Client: Which surface of the target does this binder cover? The target is a DNA topoisomerase type IA zinc finger domain-containing protein from Litoribacter ruber, possibly one domain of it.

Target sequence: MKEIEVKDKQQYLRKNHPFGRKLGLEERKKCIHCDLVFLAGDYKVFKDRNGDEYICCPNAPECEGTVIDWVDVEG

Starting minibinder, 81 residues: SSEVAKKYFVRYLKRYLREEGIKLVKKAVEELDSPEDVARAVREIVRENAEYGIEAIEEIMENLSPEEIKEGVEKFVEQVS

Co-folded model of the target and the binder:
């Protein structure tokens, strides 16, 4: 997979969220694969060999988590 | 959108579906004619054979029609064959 740059991360996240959720870039999330707590805006985008793009954990590519693996931070 | 949900659906199957689940999905696509029957079978197969993220995949499939689920599993089967 190759990382790509996104000019407008808020718009990209809004248009490309698999569940249609409105998620602000300043919301705190936790990736359940690596337990990283991060601001949603710190996501990376990767493109696979088929040209498909995925919203990924900031610890990508070492972490394989995507936006479907993000949970709310307790507390 | 349903195209985005289908992308994550295919990725989910490749990452989290156990080997027996993969075999069952392939069989379902080969044997069932209607998208509704395929979608019903796939929901059962995923629920019983996925390693992880059952709530996430169920939410993904709520954003897909039976036709889109069938298309997604066909793409999945092509990619793992």
């Amino acid at each position: 997979m190759k990382e790509i740059e996104v000019k407008d991360k808020q718009q990209y996240l809004r248009k490309n969220h698999p569940f249609g959720r409105k998620l602000g870039l300043e919301e705190r999330k936790k990736c359940i694969h690596c337990d990283l707590v991060f601001l949603a805006g710190d996501y990376k985008v990767f493109k696979d060999r088929n040209g498909d793009e995925y919203i990924c954990c900031p610890n990508a590519p070492e972490c394989e988590g995507t936006v479907i693996d993000w949970v709310d931070v307790e507390g | 959108s349903s195209e985005v949900a289908k992308k994550y659906f295919v990725r989910y199957l490749k990452r989290y579906l156990r080997e027996e689940g993969i075999k069952l999905v392939k069989k379902a696509v080969e044997e069932l004619d209607s998208p509704e029957d395929v979608a019903r079978a796939v929901r059962e197969i995923v629920r019983e054979n996925a390693e992880y993220g059952i709530e996430a995949i169920e939410e993904i499939m709520e954003n897909l029609s039976p036709e889109e689920i069938k298309e997604g599993v066909e793409k999945f089967v092509e990619q793992v064959s």

Consultant: It covers a hydrophobic patch formed by the target's Pro18, Phe19, Tyr54, Val67 and Ile68, bordered by Arg21, Glu64, Ile32 and His33. The binder meets it mainly through helices 1 and 4. Every structure and outcome here is a computed prediction, with no assay behind it.

Client: All the mutations are in the binder. What does tyrosine 52 to glutamate do?

Consultant: It is predicted to be tolerated. Tyr52, in a binder loop, rests against target Ile32, whereas glutamate only grazes it, so that packing seems to matter little. The starting design remains the baseline.

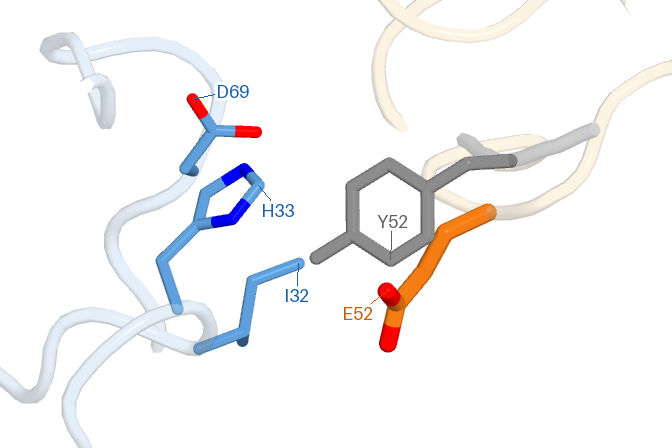
Tyrosine 52 to glutamate near target Ile32, His33 and Asp69, with the old side chain gray, the new one orange and target residues blue. Only one of the repeated predictions is pictured each time, with dashes for its possible hydrogen bonds; the discussion ignores those that don't recur across predictions.

Client: What about tyrosine 8 to asparagine, tyrosine 52 to leucine, glutamate 59 to isoleucine and asparagine 63 to leucine?

Consultant: This design is far less likely to bind, by the model, and has no reliable placement. In the baseline, Tyr8 on helix 1 nestles among target Pro18, Tyr54, Val67 and Ile68 and hydrogen bonds to the Ile55 backbone. Binder Glu59 forms a salt bridge with target Arg21. Losing either could be costly.

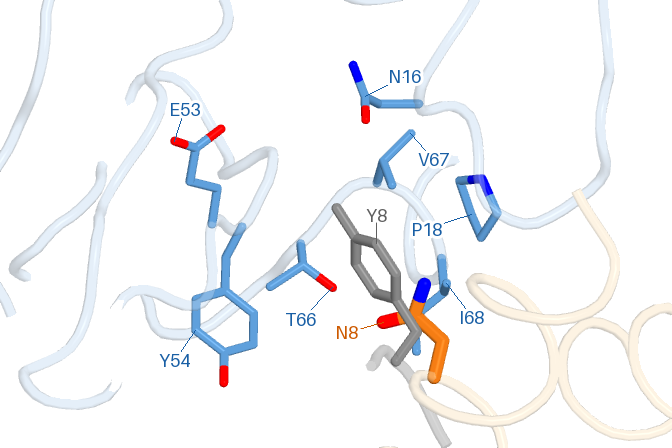
Tyrosine 8 to asparagine, with target Pro18, Tyr54, Val67 and Ile68.

Client: And tyrosine 52 to valine?

Consultant: Predicted binding is essentially unchanged, and the baseline stays. Valine loses steady contact with target Ile32, again suggesting that the ring is dispensable.

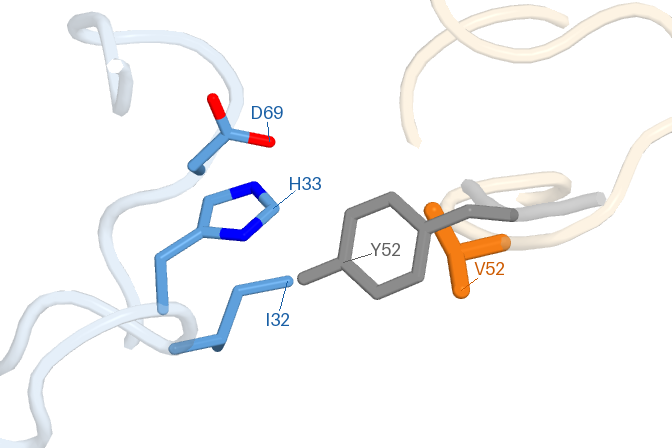
Tyrosine 52 to valine, with target Ile32, His33 and Asp69.

Client: How about lysine 7 to arginine, tyrosine 8 to proline, glutamate 59 to arginine and lysine 75 to leucine?

Consultant: They are predicted to destabilize the complex severely. No dependable arrangement emerges, so I can only infer causes: proline removes the ring and may disrupt helix 1, while binder Arg59 would bring a positive charge toward target Arg21.

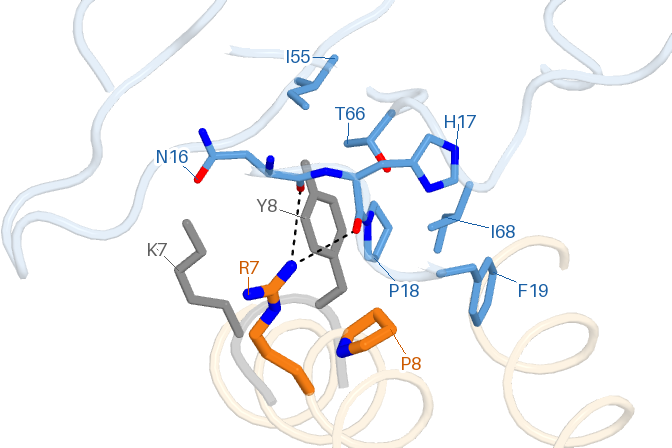
Tyrosine 8 to proline and lysine 7 to arginine, with target Pro18, Ile55 and Ile68.

Client: What happens with tyrosine 8 to phenylalanine, arginine 11 to tyrosine, alanine 56 to methionine and glutamate 59 to tryptophan?

Consultant: The set is predicted to be very damaging, and its contacts are uncertain. Phenylalanine lacks the hydroxyl that can bond to target Ile55. Binder Arg11, which lies against target Tyr54 and Thr66 and bonds to the Glu64 backbone, is also gone, so I cannot blame the hydroxyl alone.

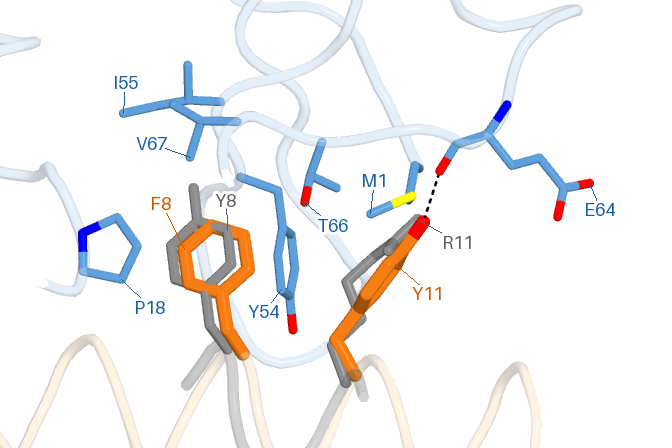
Tyrosine 8 to phenylalanine and arginine 11 to tyrosine, with target Tyr54, Ile55, Glu64 and Thr66.

Client: And lysine 7 to tyrosine, tyrosine 8 to lysine, tyrosine 16 to leucine and alanine 56 to leucine?

Consultant: By the model, binding becomes much less likely, with no trustworthy fit. Binder Lys8 would put a charge into the hydrophobic patch, and replacing Lys7 may disturb its contacts with target Asp52 and Glu53.

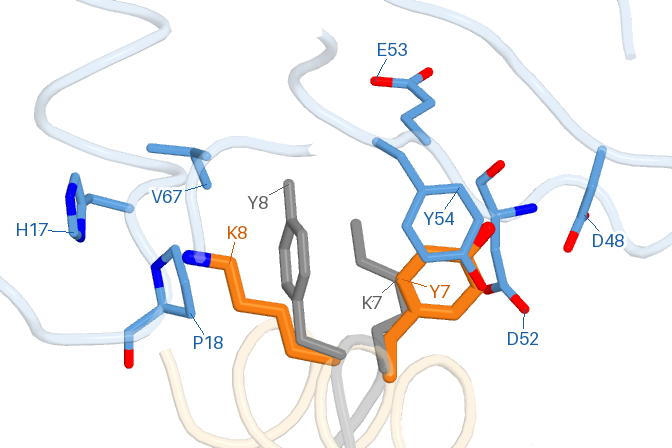
Tyrosine 8 to lysine and lysine 7 to tyrosine, laid onto the earlier design's pose, with target Pro18, Asp52, Glu53 and Tyr54.

Client: What of tyrosine 8 to histidine with glutamine 79 to leucine?

Consultant: The pair is predicted to be strongly destabilizing and leaves the binder's position unclear. Binder Gln79 has no lasting target contact, which points toward position 8. Histidine, smaller and more polar, probably fills tyrosine's place poorly.

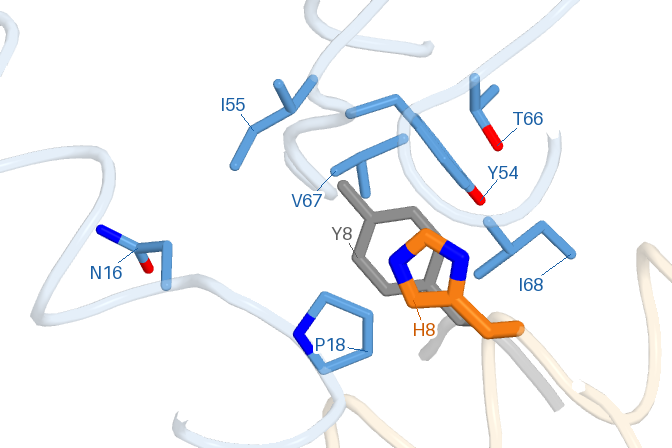
Tyrosine 8 to histidine, with target Pro18, Tyr54, Ile55 and Ile68.

Client: How do arginine 15 to glutamine and tyrosine 16 to histidine fare?

Consultant: Together they are predicted to be tolerated, without displacing the baseline. On helix 1, Gln15 trades a salt bridge with target Glu64 for a hydrogen bond to its backbone. Binder His16 gives up tyrosine's hydrogen bond and packing with target His33, merely brushing that residue and Asp69.

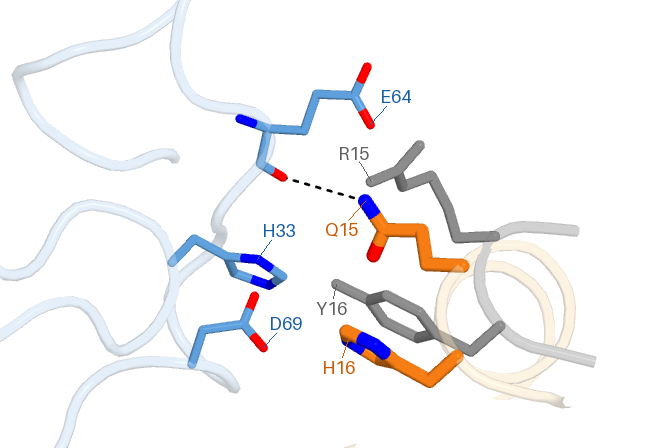
Arginine 15 to glutamine and tyrosine 16 to histidine, with target His33, Glu64 and Asp69.

Client: What about alanine 56 to asparagine and glutamate 59 to aspartate?

Consultant: These are predicted to stabilize the complex greatly, and this design becomes the baseline. On helix 4, Ala56 scarcely reaches the target, but asparagine sits against target Phe19 and hydrogen bonds to Arg21 and the backbones of Ile68 and Trp70. Binder Asp59 keeps the packing with target Phe19 and the salt bridge to Arg21, adding a bond to the Gly20 backbone. Short polar side chains seem to suit these backbone groups, though neither mutation can take sole credit.

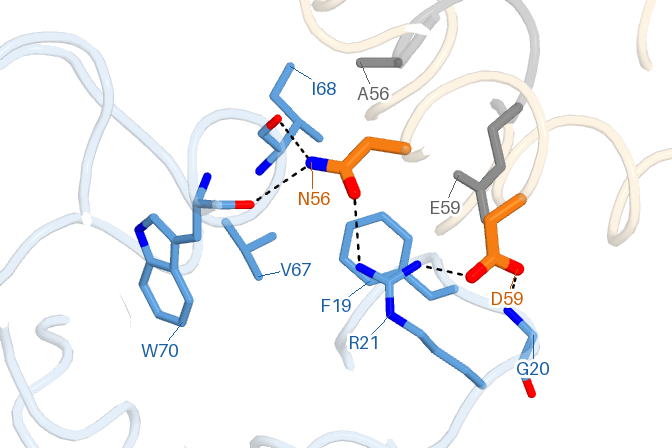
Alanine 56 to asparagine and glutamate 59 to aspartate, with target Phe19, Gly20, Arg21, Ile68 and Trp70.

Client: From there, what do tyrosine 16 to histidine, lysine 23 to glutamate, tyrosine 52 to glutamate and glycine 53 to leucine do?

Consultant: The combination is predicted to be advantageous, so all four join the baseline. In the binder's loop, Leu53 leans on target Ile32 and Asp69, where glycine has no steady contact, and Glu52 still touches target Ile32. Binder Tyr16 has by now gained contacts with target Ile32 and Asp69 besides His33; histidine keeps just the hydrogen bond to Asp69. Binder position 23 stays off the interface. Leucine's packing is a plausible cause, but it is not isolated.

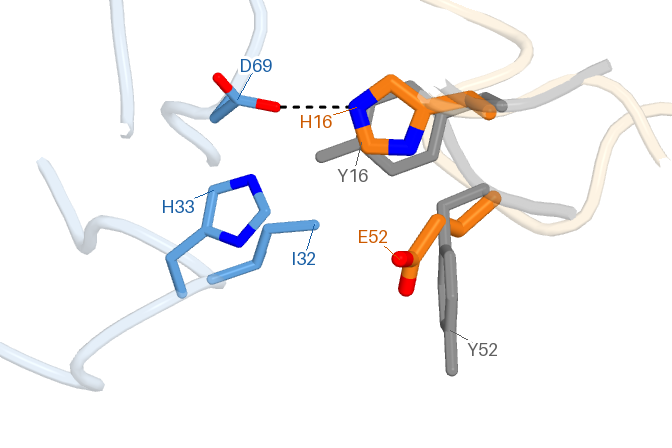
Tyrosine 16 to histidine and tyrosine 52 to glutamate, with target Ile32, His33 and Asp69.

Client: And valine 4 to leucine, alanine 5 to tryptophan, tyrosine 8 to leucine and arginine 11 to phenylalanine?

Consultant: That design is far less likely to bind, by the model, and cannot be placed with confidence. The new side chains at binder positions 8 and 11 cannot hydrogen bond, and extra bulk at 4 and 5 may crowd target Pro18.

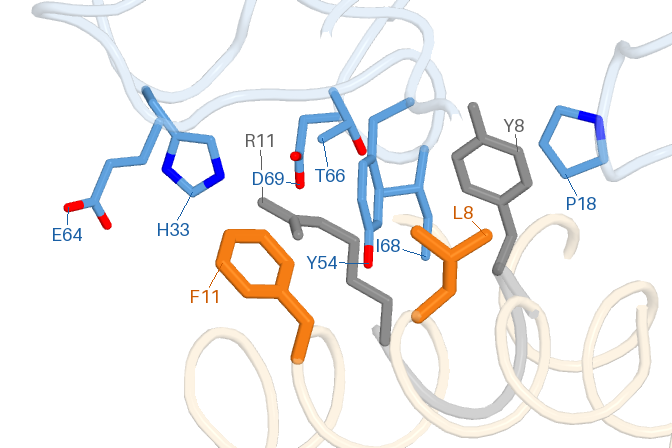
Tyrosine 8 to leucine and arginine 11 to phenylalanine, with target Pro18, Tyr54, Glu64 and Ile68.

Client: What does glycine 21 to asparagine do?

Consultant: It makes binding more likely, by the model, and enters the baseline. Neither residue, on binder helix 2, steadily touches the target. Elsewhere, binder Tyr12 loses packing with target Ile68, and binder Asn63 loses a bond to the target's Phe19 backbone. The contacts do not explain the gain.

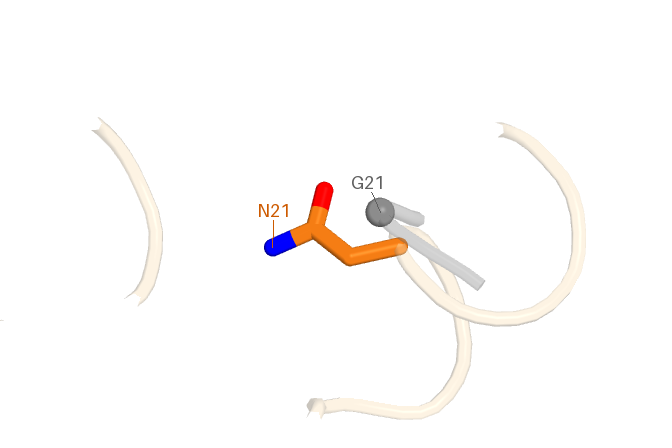
Glycine 21 to asparagine, with no target residue close enough to draw.

Client: How about arginine 15 to alanine?

Consultant: The predicted effect is neutral, and the baseline keeps arginine. The salt bridge to target Glu64 disappears without replacement, so it probably contributes little, as is common for charge pairs exposed to water.

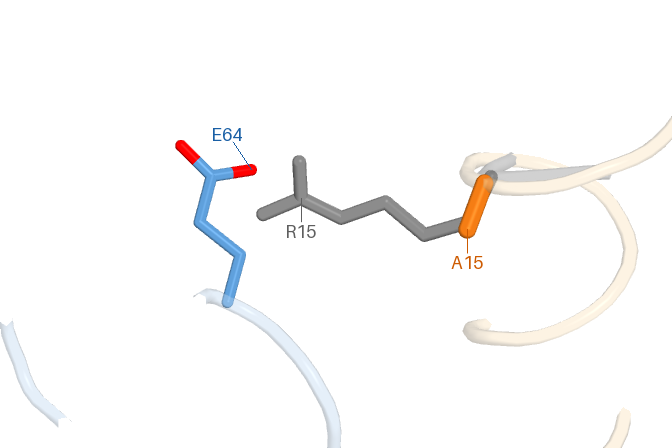
Arginine 15 to alanine, with target Glu64.

Client: And histidine 16 to valine with glutamate 55 to glutamine?

Consultant: These are predicted to be highly damaging. Valine cannot keep histidine's hydrogen bond to target Asp69, and binder position 55 loses a faint contact with target Arg21. Binder Arg15 also shifts from target Glu64 to His33, while binder Glu52 leaves target Ile32. The lost hydrogen bond may matter, but so may the lost charge.

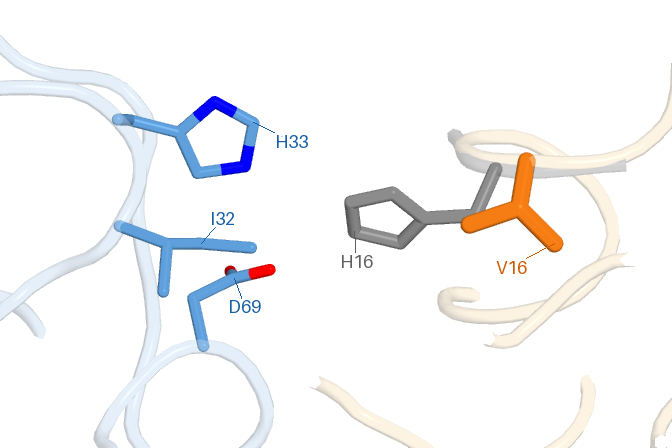
Histidine 16 to valine, with target Ile32, His33 and Asp69.

Client: What comes of tyrosine 12 to tryptophan, histidine 16 to glutamine, glutamate 52 to aspartate and asparagine 56 to tryptophan?

Consultant: A large destabilization of the complex is predicted. Binder Trp56 lies against target Ile32 and Asp69, abandoning asparagine's hydrogen bonds. The binder's Gln16 and Asp52 lose steady contact, and its Trp12, like tyrosine, only skims target Ile68. Added bulk apparently cannot replace well-placed polar groups.

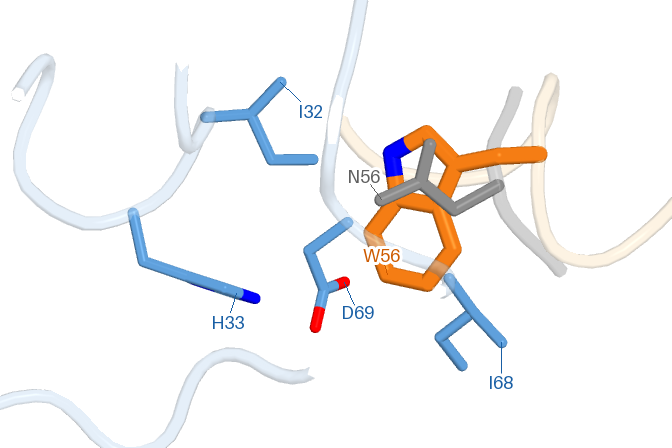
Asparagine 56 to tryptophan, with the old binder laid onto the new pose, beside target Ile32, His33, Ile68 and Asp69.

Client: And leucine 53 to isoleucine?

Consultant: It is predicted to be tolerated, and leucine stays. Isoleucine covers the same target residues, Ile32 and Asp69, so the branching seems unimportant.

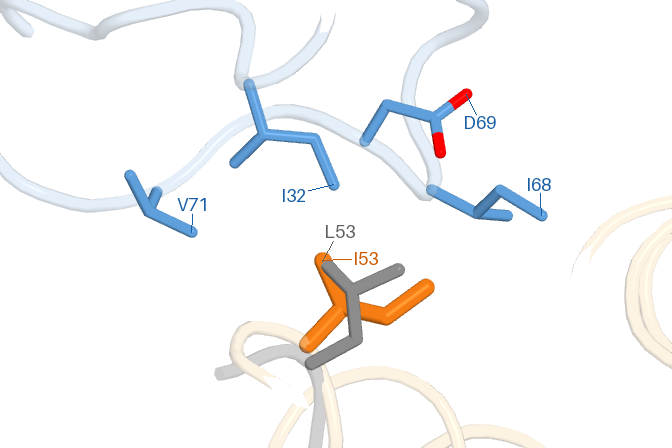
Leucine 53 to isoleucine, with target Ile32, Ile68, Asp69 and Val71.

Client: Which design is best overall?

Consultant: The one carrying His16, Asn21, Glu23, Glu52, Leu53, Asn56 and Asp59. By the model, it is far more likely to bind than the starting design, and its interface is confidently predicted.

Final sequence: SSEVAKKYFVRYLKRHLREENIELVKKAVEELDSPEDVARAVREIVRENAEELIENIEDIMENLSPEEIKEGVEKFVEQVS

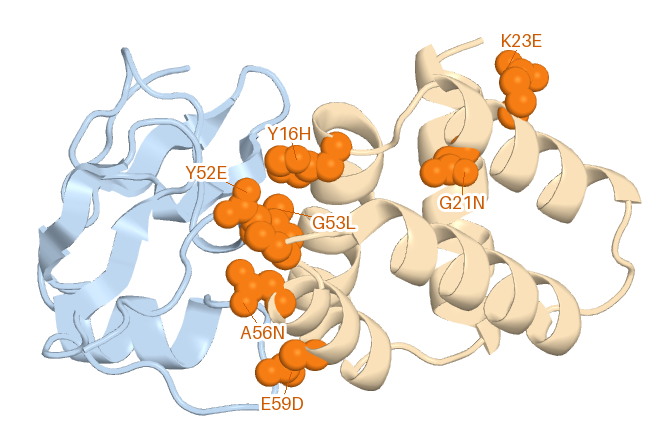
The whole final complex, with the target pale blue, the binder pale orange and side chains that differ from the start as orange spheres.

Client: So what does this target want from a binder?

Consultant: On helix 1, the predictions favor Tyr8 in the hydrophobic patch, flanked by Lys7 and Arg11 bonding to the target's backbone. Every design that replaces Tyr8 fares far worse, although each carries other mutations. On helix 4, they favor short, polar Asn56 and acidic Asp59 beside target Phe19 and Arg21, with binder Ile60 supplying hydrophobic packing. Near target Ile32 and Asp69, they favor leucine or isoleucine at binder position 53 and a hydrogen-bonding ring such as histidine at 16. Binder positions 15 and 52 are more forgiving. The predictions argue against combinations that remove Tyr8, put bulky residues at 56, drop the acid at 59, or exchange His16 for valine or glutamine.